Designing a minibinder against a YdhG-like protein

The target is a YdhG-like domain-containing protein from an Actinomycetes bacterium.

Target sequence: MDEISQYHKNYPAQQAKVMKKLREELDKALGQEHSRLWHGAPVWFVEENPVAGYSVNARGVCLLFWNGKAFKDASLHPVGKFFAAELRYTDVSEIQITKLRGLIRQAKTKVWDSAGHIRKARASSK

Starting binder sequence: MDLTDEERDRIDREIEEEAAEVARESDNPEFIQAVADVAKGTAHAMGLPNGPREMFREILERFRRE

Backbone model:
């Protein structure tokens, strides 16, 4: 059993069903080989940058997009002071598949290149 | 985990303090600040209230070896 499947098993079946569906859609668009448990939660990467991941917390099953503010979608809730925004689910029936796929497509193409930001700053001095 | 405003402020303060310590001995303060920015963004996004100094150091060391 991989570490993401093990993560799902730590939660009630209702939440695990949401996560299984999210994983299926993220794997299709971003590739399972670009996912891992990262800082205790399932995360998908484009190259070196995290772009999407999910976790369970007081708000429900939360699907976070690292650059989600750039997607200009009213259903996304800003997280923190930077660019991240999330969808929140309490049951698998709440997943709007067409909307979800569109947002994941934006996550794949509208990447906040944090690694590039660091490299540019490093290069500008020396 | 959902962060309170106080937790976000503490995370930012701890990372900025660690970054300032490193920058005192560095000839590249812009690089150090960029690492701090990314560490703060990651901690806020993932709701990680513990270990912000360690996160900063982990990212810093990764890019120093390049």
């Amino acid at each position: 059993m991989d570490e993401i499947s093990q993560y799902h098993k730590n939660y009630p079946a209702q939440q695990a069903k949401v996560m299984k569906k999210l994983r299926e859609e993220l794997d299709k668009a971003l590739g399972q080989e670009h996912s891992r448990l990262w800082h205790g939660a399932p995360v998908w990467f484009v190259e070196e940058n995290p772009v999407a991941g999910y976790s369970v917390n007081a708000r429900g099953v939360c699907l976070l997009f690292w650059n989600g503010k750039a997607f200009k979608d009213a259903s996304l809730h800003p997280v923190g002071k930077f660019f991240a925004a999330e969808l929140r689910y309490t049951d698998v029936s709440e997943i709007q598949i067409t909307k979800l796929r569109g947002l994941i497509r934006q996550a794949k193409t509208k990447v906040w290149d944090s690694a590039g930001h660091i490299r540019k700053a490093r290069a500008s001095s020396k | 985990m959902d962060l309170t405003d106080e937790e976000r402020d503490r995370i930012d303060r701890e990372i900025e303090e660690e970054a300032a310590e490193v920058a005192r001995e560095s000839d590249n303060p812009e690089f150090i600040q960029a690492v701090a920015d990314v560490a703060k963004g990651t901690a806020h996004a993932m709701g990680l209230p513990n270990g912000p100094r360690e996160m900063f150091r982990e990212i810093l060391e990764r890019f120093r070896r390049e």

Every structure and effect reported here comes from a model's prediction and assessment of the interface, with nothing measured.

1. The first candidate makes the change L48Y in a binder loop, where Leu48 rests against the target's His39. It ranks about level with the starting design, which remains the template for further changes. The tyrosine finds no lasting contact with the target, which suggests that the leucine's contact is dispensable in this setting.

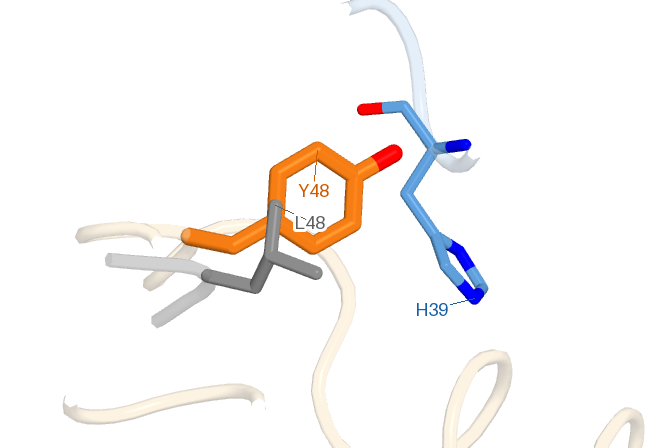
L48Y beside the target's His39, with the old side chain in gray, the new one in orange and target residues in blue. Here and below, any dashes link polar atoms that lie close in one sampled model; the text counts only contacts that most of the models share.

2. F63V alters the binder's third helix, where Phe63 lies against the target's Ala115, Ile118 and Arg119, and its backbone hydrogen bonds to Arg122. The change is computed to be strongly unfavorable and is dropped. The model cannot place this binder with confidence, so there are no new contacts to read. Valine may be too short to cover this patch, and its branched side chain is also less suited to a helix.

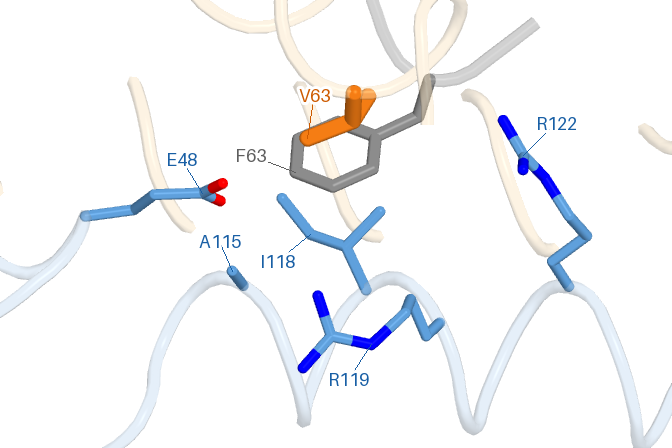
F63V with the target's Glu48, Ala115, Ile118, Arg119 and Arg122.

3. Next door, R62K replaces a binder arginine that forms a salt bridge with the target's Glu48 but also sits near its positively charged Arg119. The effect is neutral, and the template keeps arginine. Lysine preserves the bridge and avoids the close approach of like charges, so either positive side chain seems adequate.

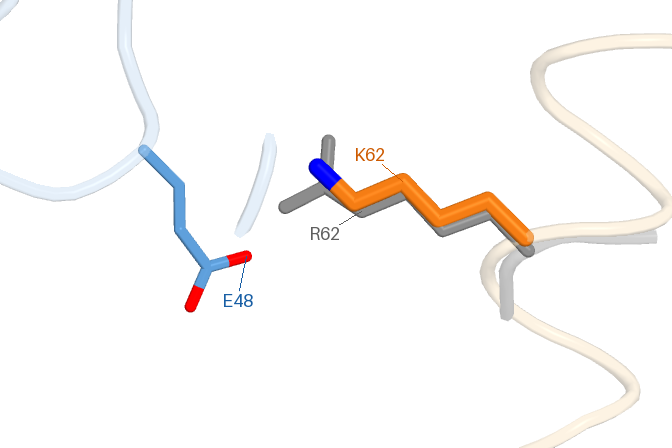
R62K and the target's Glu48.

4. M1L changes the binder's first residue, a loop methionine that only grazes the target's Asn57 and Arg59. The ranking hardly moves, and methionine stays. Leucine settles against Asn57, while elsewhere binder Arg62 gains packing with target Glu48 and binder His44 loses contact with target Gly80. These shifts may be minor or may cancel out.

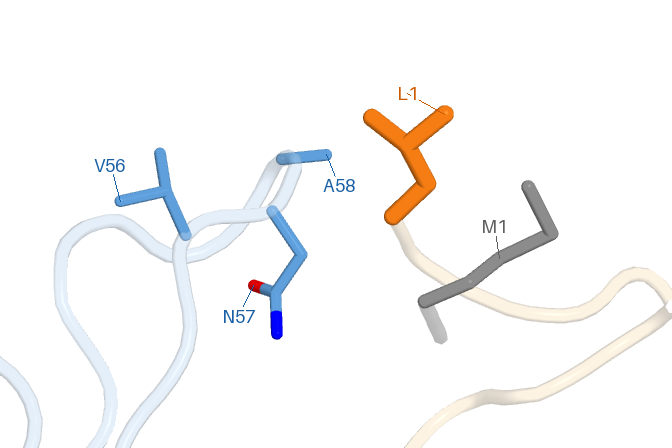
M1L near the target's Val56, Asn57 and Ala58.

5. F63M returns to the binder phenylalanine that covers Ala115, Ile118 and Arg119 on a target helix. This candidate ranks about the same as the template and is not adopted. Methionine retains the Ala115 and Ile118 contacts and the backbone hydrogen bond to target Arg122, though binder Asn28 no longer leans on target Ser125. Set beside valine, it suggests that the position needs hydrophobic reach more than an aromatic ring.

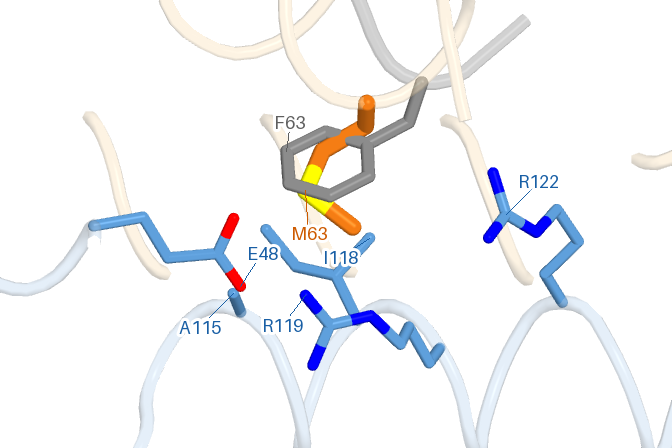
F63M with the target's Glu48, Ala115, Ile118, Arg119 and Arg122.

6. E66R reverses the charge at the binder's tail, where Glu66 forms salt bridges with the target's Arg119 and Arg122 while lying near its negative Glu48. The computed effect is neutral, leaving the template as it is. The new arginine only brushes Arg122, but the backbone of binder Arg64 gains a hydrogen bond to that residue. This bond and the relief of repulsion may offset the lost bridges.

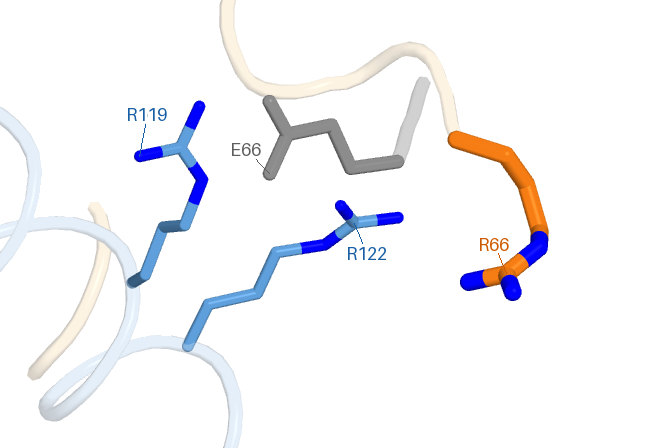
E66R beside the target's Arg119 and Arg122.

7. E58D shortens a glutamate in the binder's third helix that has only marginal contact with the target's His39. The candidate ranks better and becomes the template. Asp58 sits against His39 and hydrogen bonds to both it and target Trp38. Both rings carry NH groups that can donate to a carboxylate, so the gain plausibly comes from forming these bonds, whether or not the shorter side chain is essential to them.

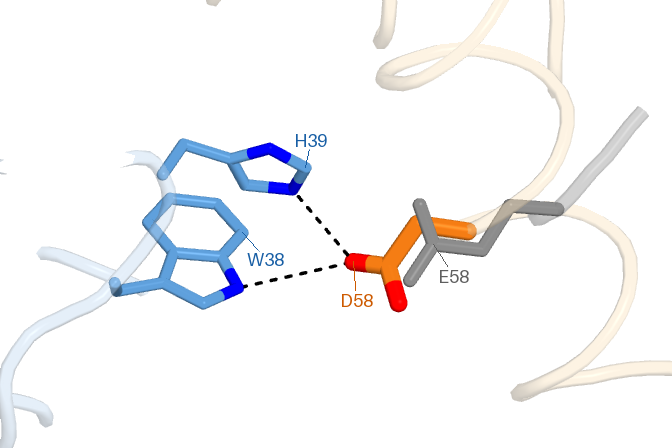
E58D with the target's Trp38 and His39.

8. In the binder's second helix, A45T replaces an alanine that nestles against the target's Leu64. This is computed to be unfavorable, so alanine stays. Threonine still touches Leu64, but binder Leu48 loses contact with target His39, as does binder Met55 with target Trp38. The larger, branched side chain probably fits poorly enough to disturb the packing nearby.

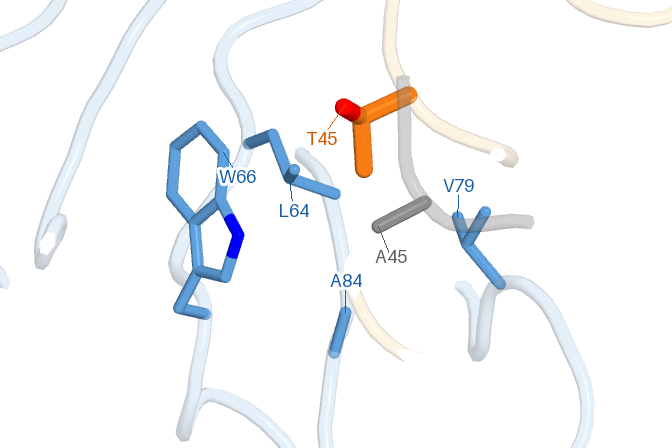
A45T among the target's Leu64, Trp66, Val79 and Ala84.

9. D12V falls in the binder's first helix, where Asp12 makes a salt bridge with the target's Lys81. It ranks worse than the template and is set aside. Valine scarcely reaches the lysine, and binder Met55 again comes away from target Trp38. The cost could reflect the missing charge pair, valine's weaker preference for helices, or the lost packing.

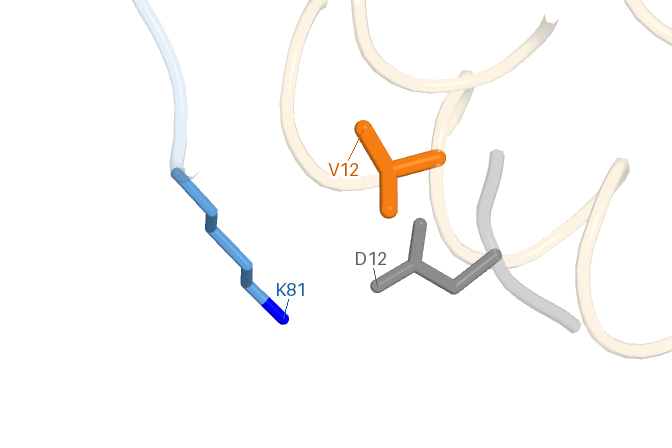
D12V and the target's Lys81.

10. A34R puts arginine in the binder's second helix, at an alanine that touches the target's Ile118. The candidate ranks far worse and is discarded. Arg34 contacts target His117 as well as Ile118, but binder His44 loses target Gly80, and binder Arg62 ends up near the like charge of target Arg36. A likely explanation is that making room for a long side chain shifts the binder's pose.

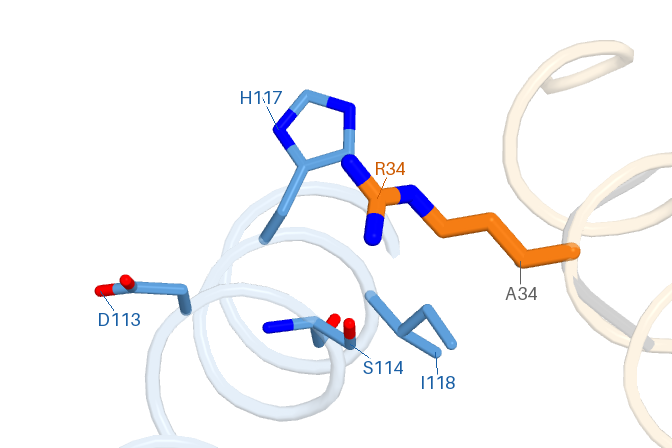
A34R, with the old binder laid onto the new pose, beside the target's Asp113, Ser114, His117 and Ile118.

11. T42N exchanges one polar residue for another in the binder's second helix, where Thr42 lies against the target's Trp38. The change is computed to be favorable and joins E58D in the template. Asn42 makes a hydrogen bond to the target's Trp66. Its amide oxygen can accept a bond from the tryptophan's ring NH, which may be why it suits this aromatic surface.

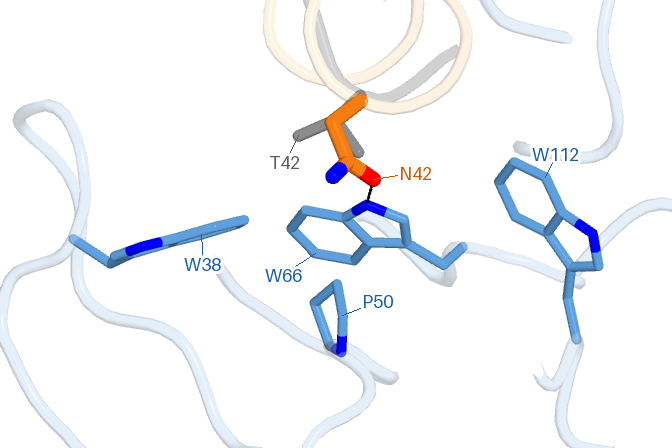
T42N among the target's Trp38, Pro50, Trp66 and Trp112.

12. On the same binder helix, D37Y replaces an aspartate that only skims the target's Phe82 and His117. This candidate ranks better, and the template now carries Tyr37 too. The ring packs against the target's Phe82 and Trp112, probably a better match for those aromatic groups than a small charged side chain. Binder Asp12 loses its bridge to target Lys81, and binder Arg8 comes near that positive charge, so the bridge appears not to be essential.

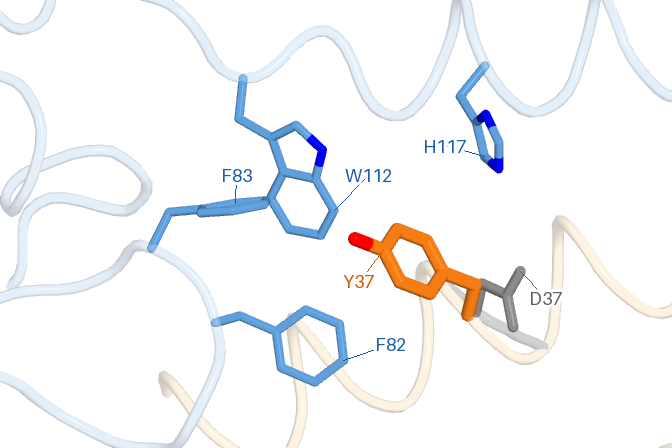
D37Y with the target's Phe82, Phe83, Trp112 and His117.

13. M55L changes a methionine in the binder's third helix that rests on the target's Trp38 and His39. The result is roughly a tie, and methionine is retained. Leucine touches the same residues, suggesting that either hydrophobic side chain can cover these rings.

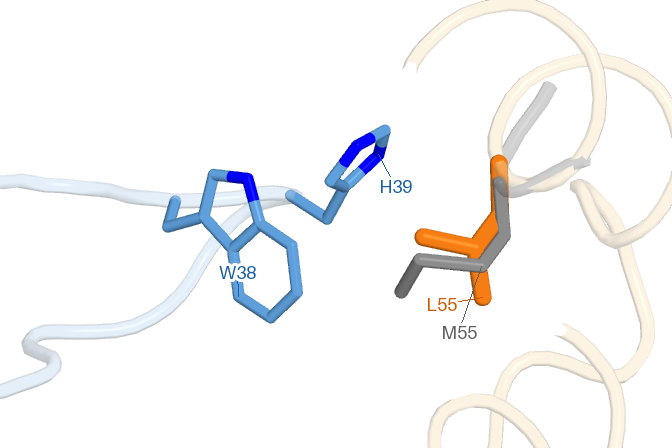
M55L beside the target's Trp38 and His39.

14. G41Q adds a side chain in the binder's second helix, where Gly41 has only faint contact with the target's Phe82 and Trp112. It is computed to be neutral and is not carried forward. Glutamine packs against both residues and target Phe83, while target Lys81 regains its bridge with binder Asp12 and is no longer close to binder Arg8. These contacts look helpful and do not explain the unchanged ranking.

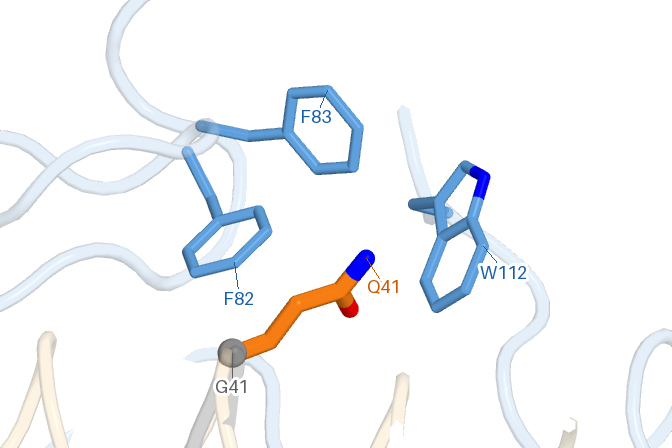
G41Q with the target's Phe82, Phe83 and Trp112.

15. A34L places leucine at the binder alanine facing the target's Ile118. The change is computed to be unfavorable, and the template keeps Ala34. Leucine touches target His117 and Ile118, and binder Asn28 and Val38 gain contacts with target Ala121 and Trp112, respectively. However, binder Asn42 loses its packing with target Trp38, as does binder His44 with target Gly80. Since both arginine and leucine rank below alanine, bulk is the likely shared problem.

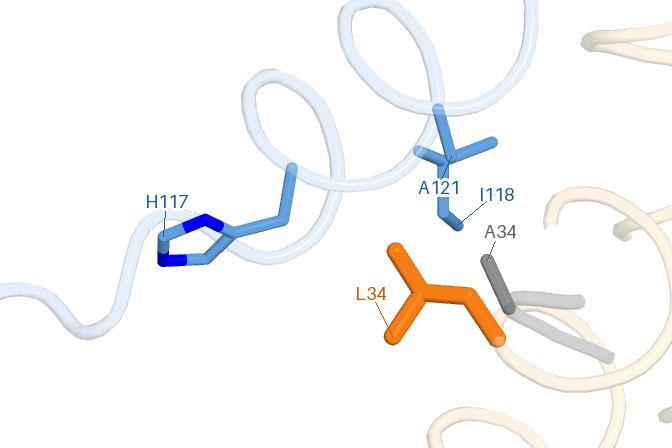
A34L near the target's His117, Ile118 and Ala121.

16. D58E restores the binder's original glutamate, replacing the aspartate that hydrogen bonds to the target's Trp38 and His39. The candidate ranks level with the template, so Asp58 stays. Glutamate now makes those hydrogen bonds too and lies against both rings, which it did not do in the starting design. The intervening changes may have positioned it differently, and the bonds seem to matter more than side chain length.

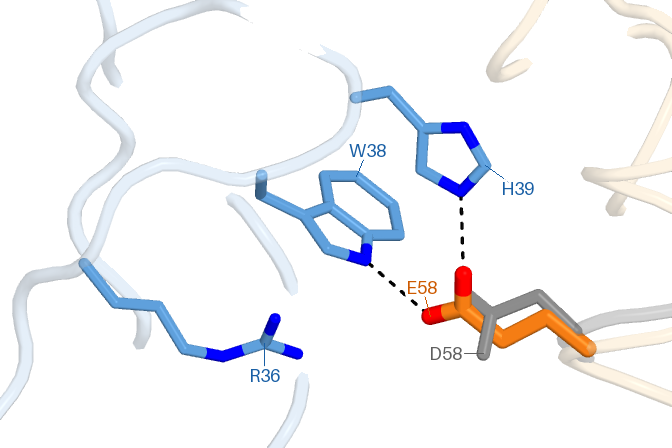
D58E with the target's Arg36, Trp38 and His39.

17. R57L replaces an arginine in the binder's third helix that has no consistent contact with the target. The ranking is essentially unchanged, and arginine is kept. Leucine also stays clear of the target, as might be expected for a position outside the interface.

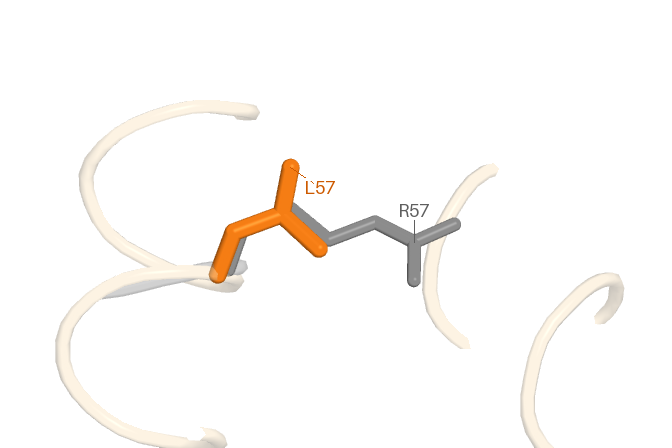
R57L, with no target residue close enough to be drawn.

The best design is the template carrying D37Y+T42N+E58D. It ranks far better than the starting binder, and its interface is predicted with confidence.

Final binder sequence: MDLTDEERDRIDREIEEEAAEVARESDNPEFIQAVAYVAKGNAHAMGLPNGPREMFRDILERFRRE

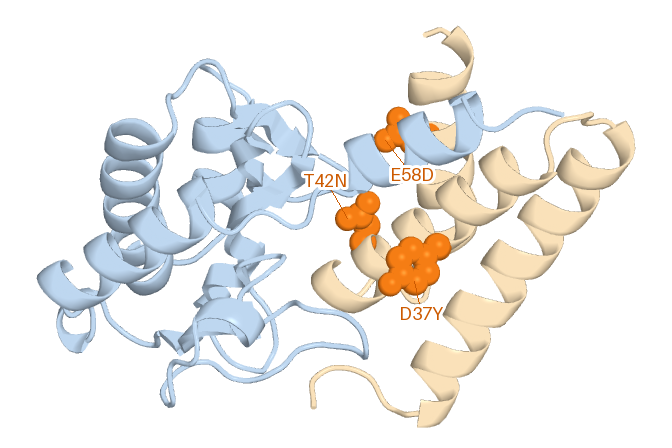
The whole final complex, with the target in pale blue, the binder in pale orange and the side chains of D37Y+T42N+E58D as orange spheres.

The predictions favor a binder that combines hydrophobic packing with hydrogen bonds to the target's aromatic residues. Binder Phe31, Ala34, Val35, Val38 and Phe63 gather around the target's Ile118, and position 63 calls for a large hydrophobic side chain, either phenylalanine or methionine. Tyrosine at binder position 37 extends the packing to the target's Phe82 and Trp112. Around the target's Trp38, His39 and Trp66, the favored partners are asparagine at binder position 42 and an acidic residue placed to hydrogen bond at 58, alongside Met46 and either methionine or leucine at 55.

The predictions argue against bulky residues at binder position 34, threonine in place of alanine at 45, and valine at 12 or 63. They are more tolerant of the changes tried at the binder's ends and at positions 41, 48, 57 and 62. Extra contacts alone do not ensure a better rank, so the favored approach is to keep the closely fitting alanines small and give the target's rings well-matched partners.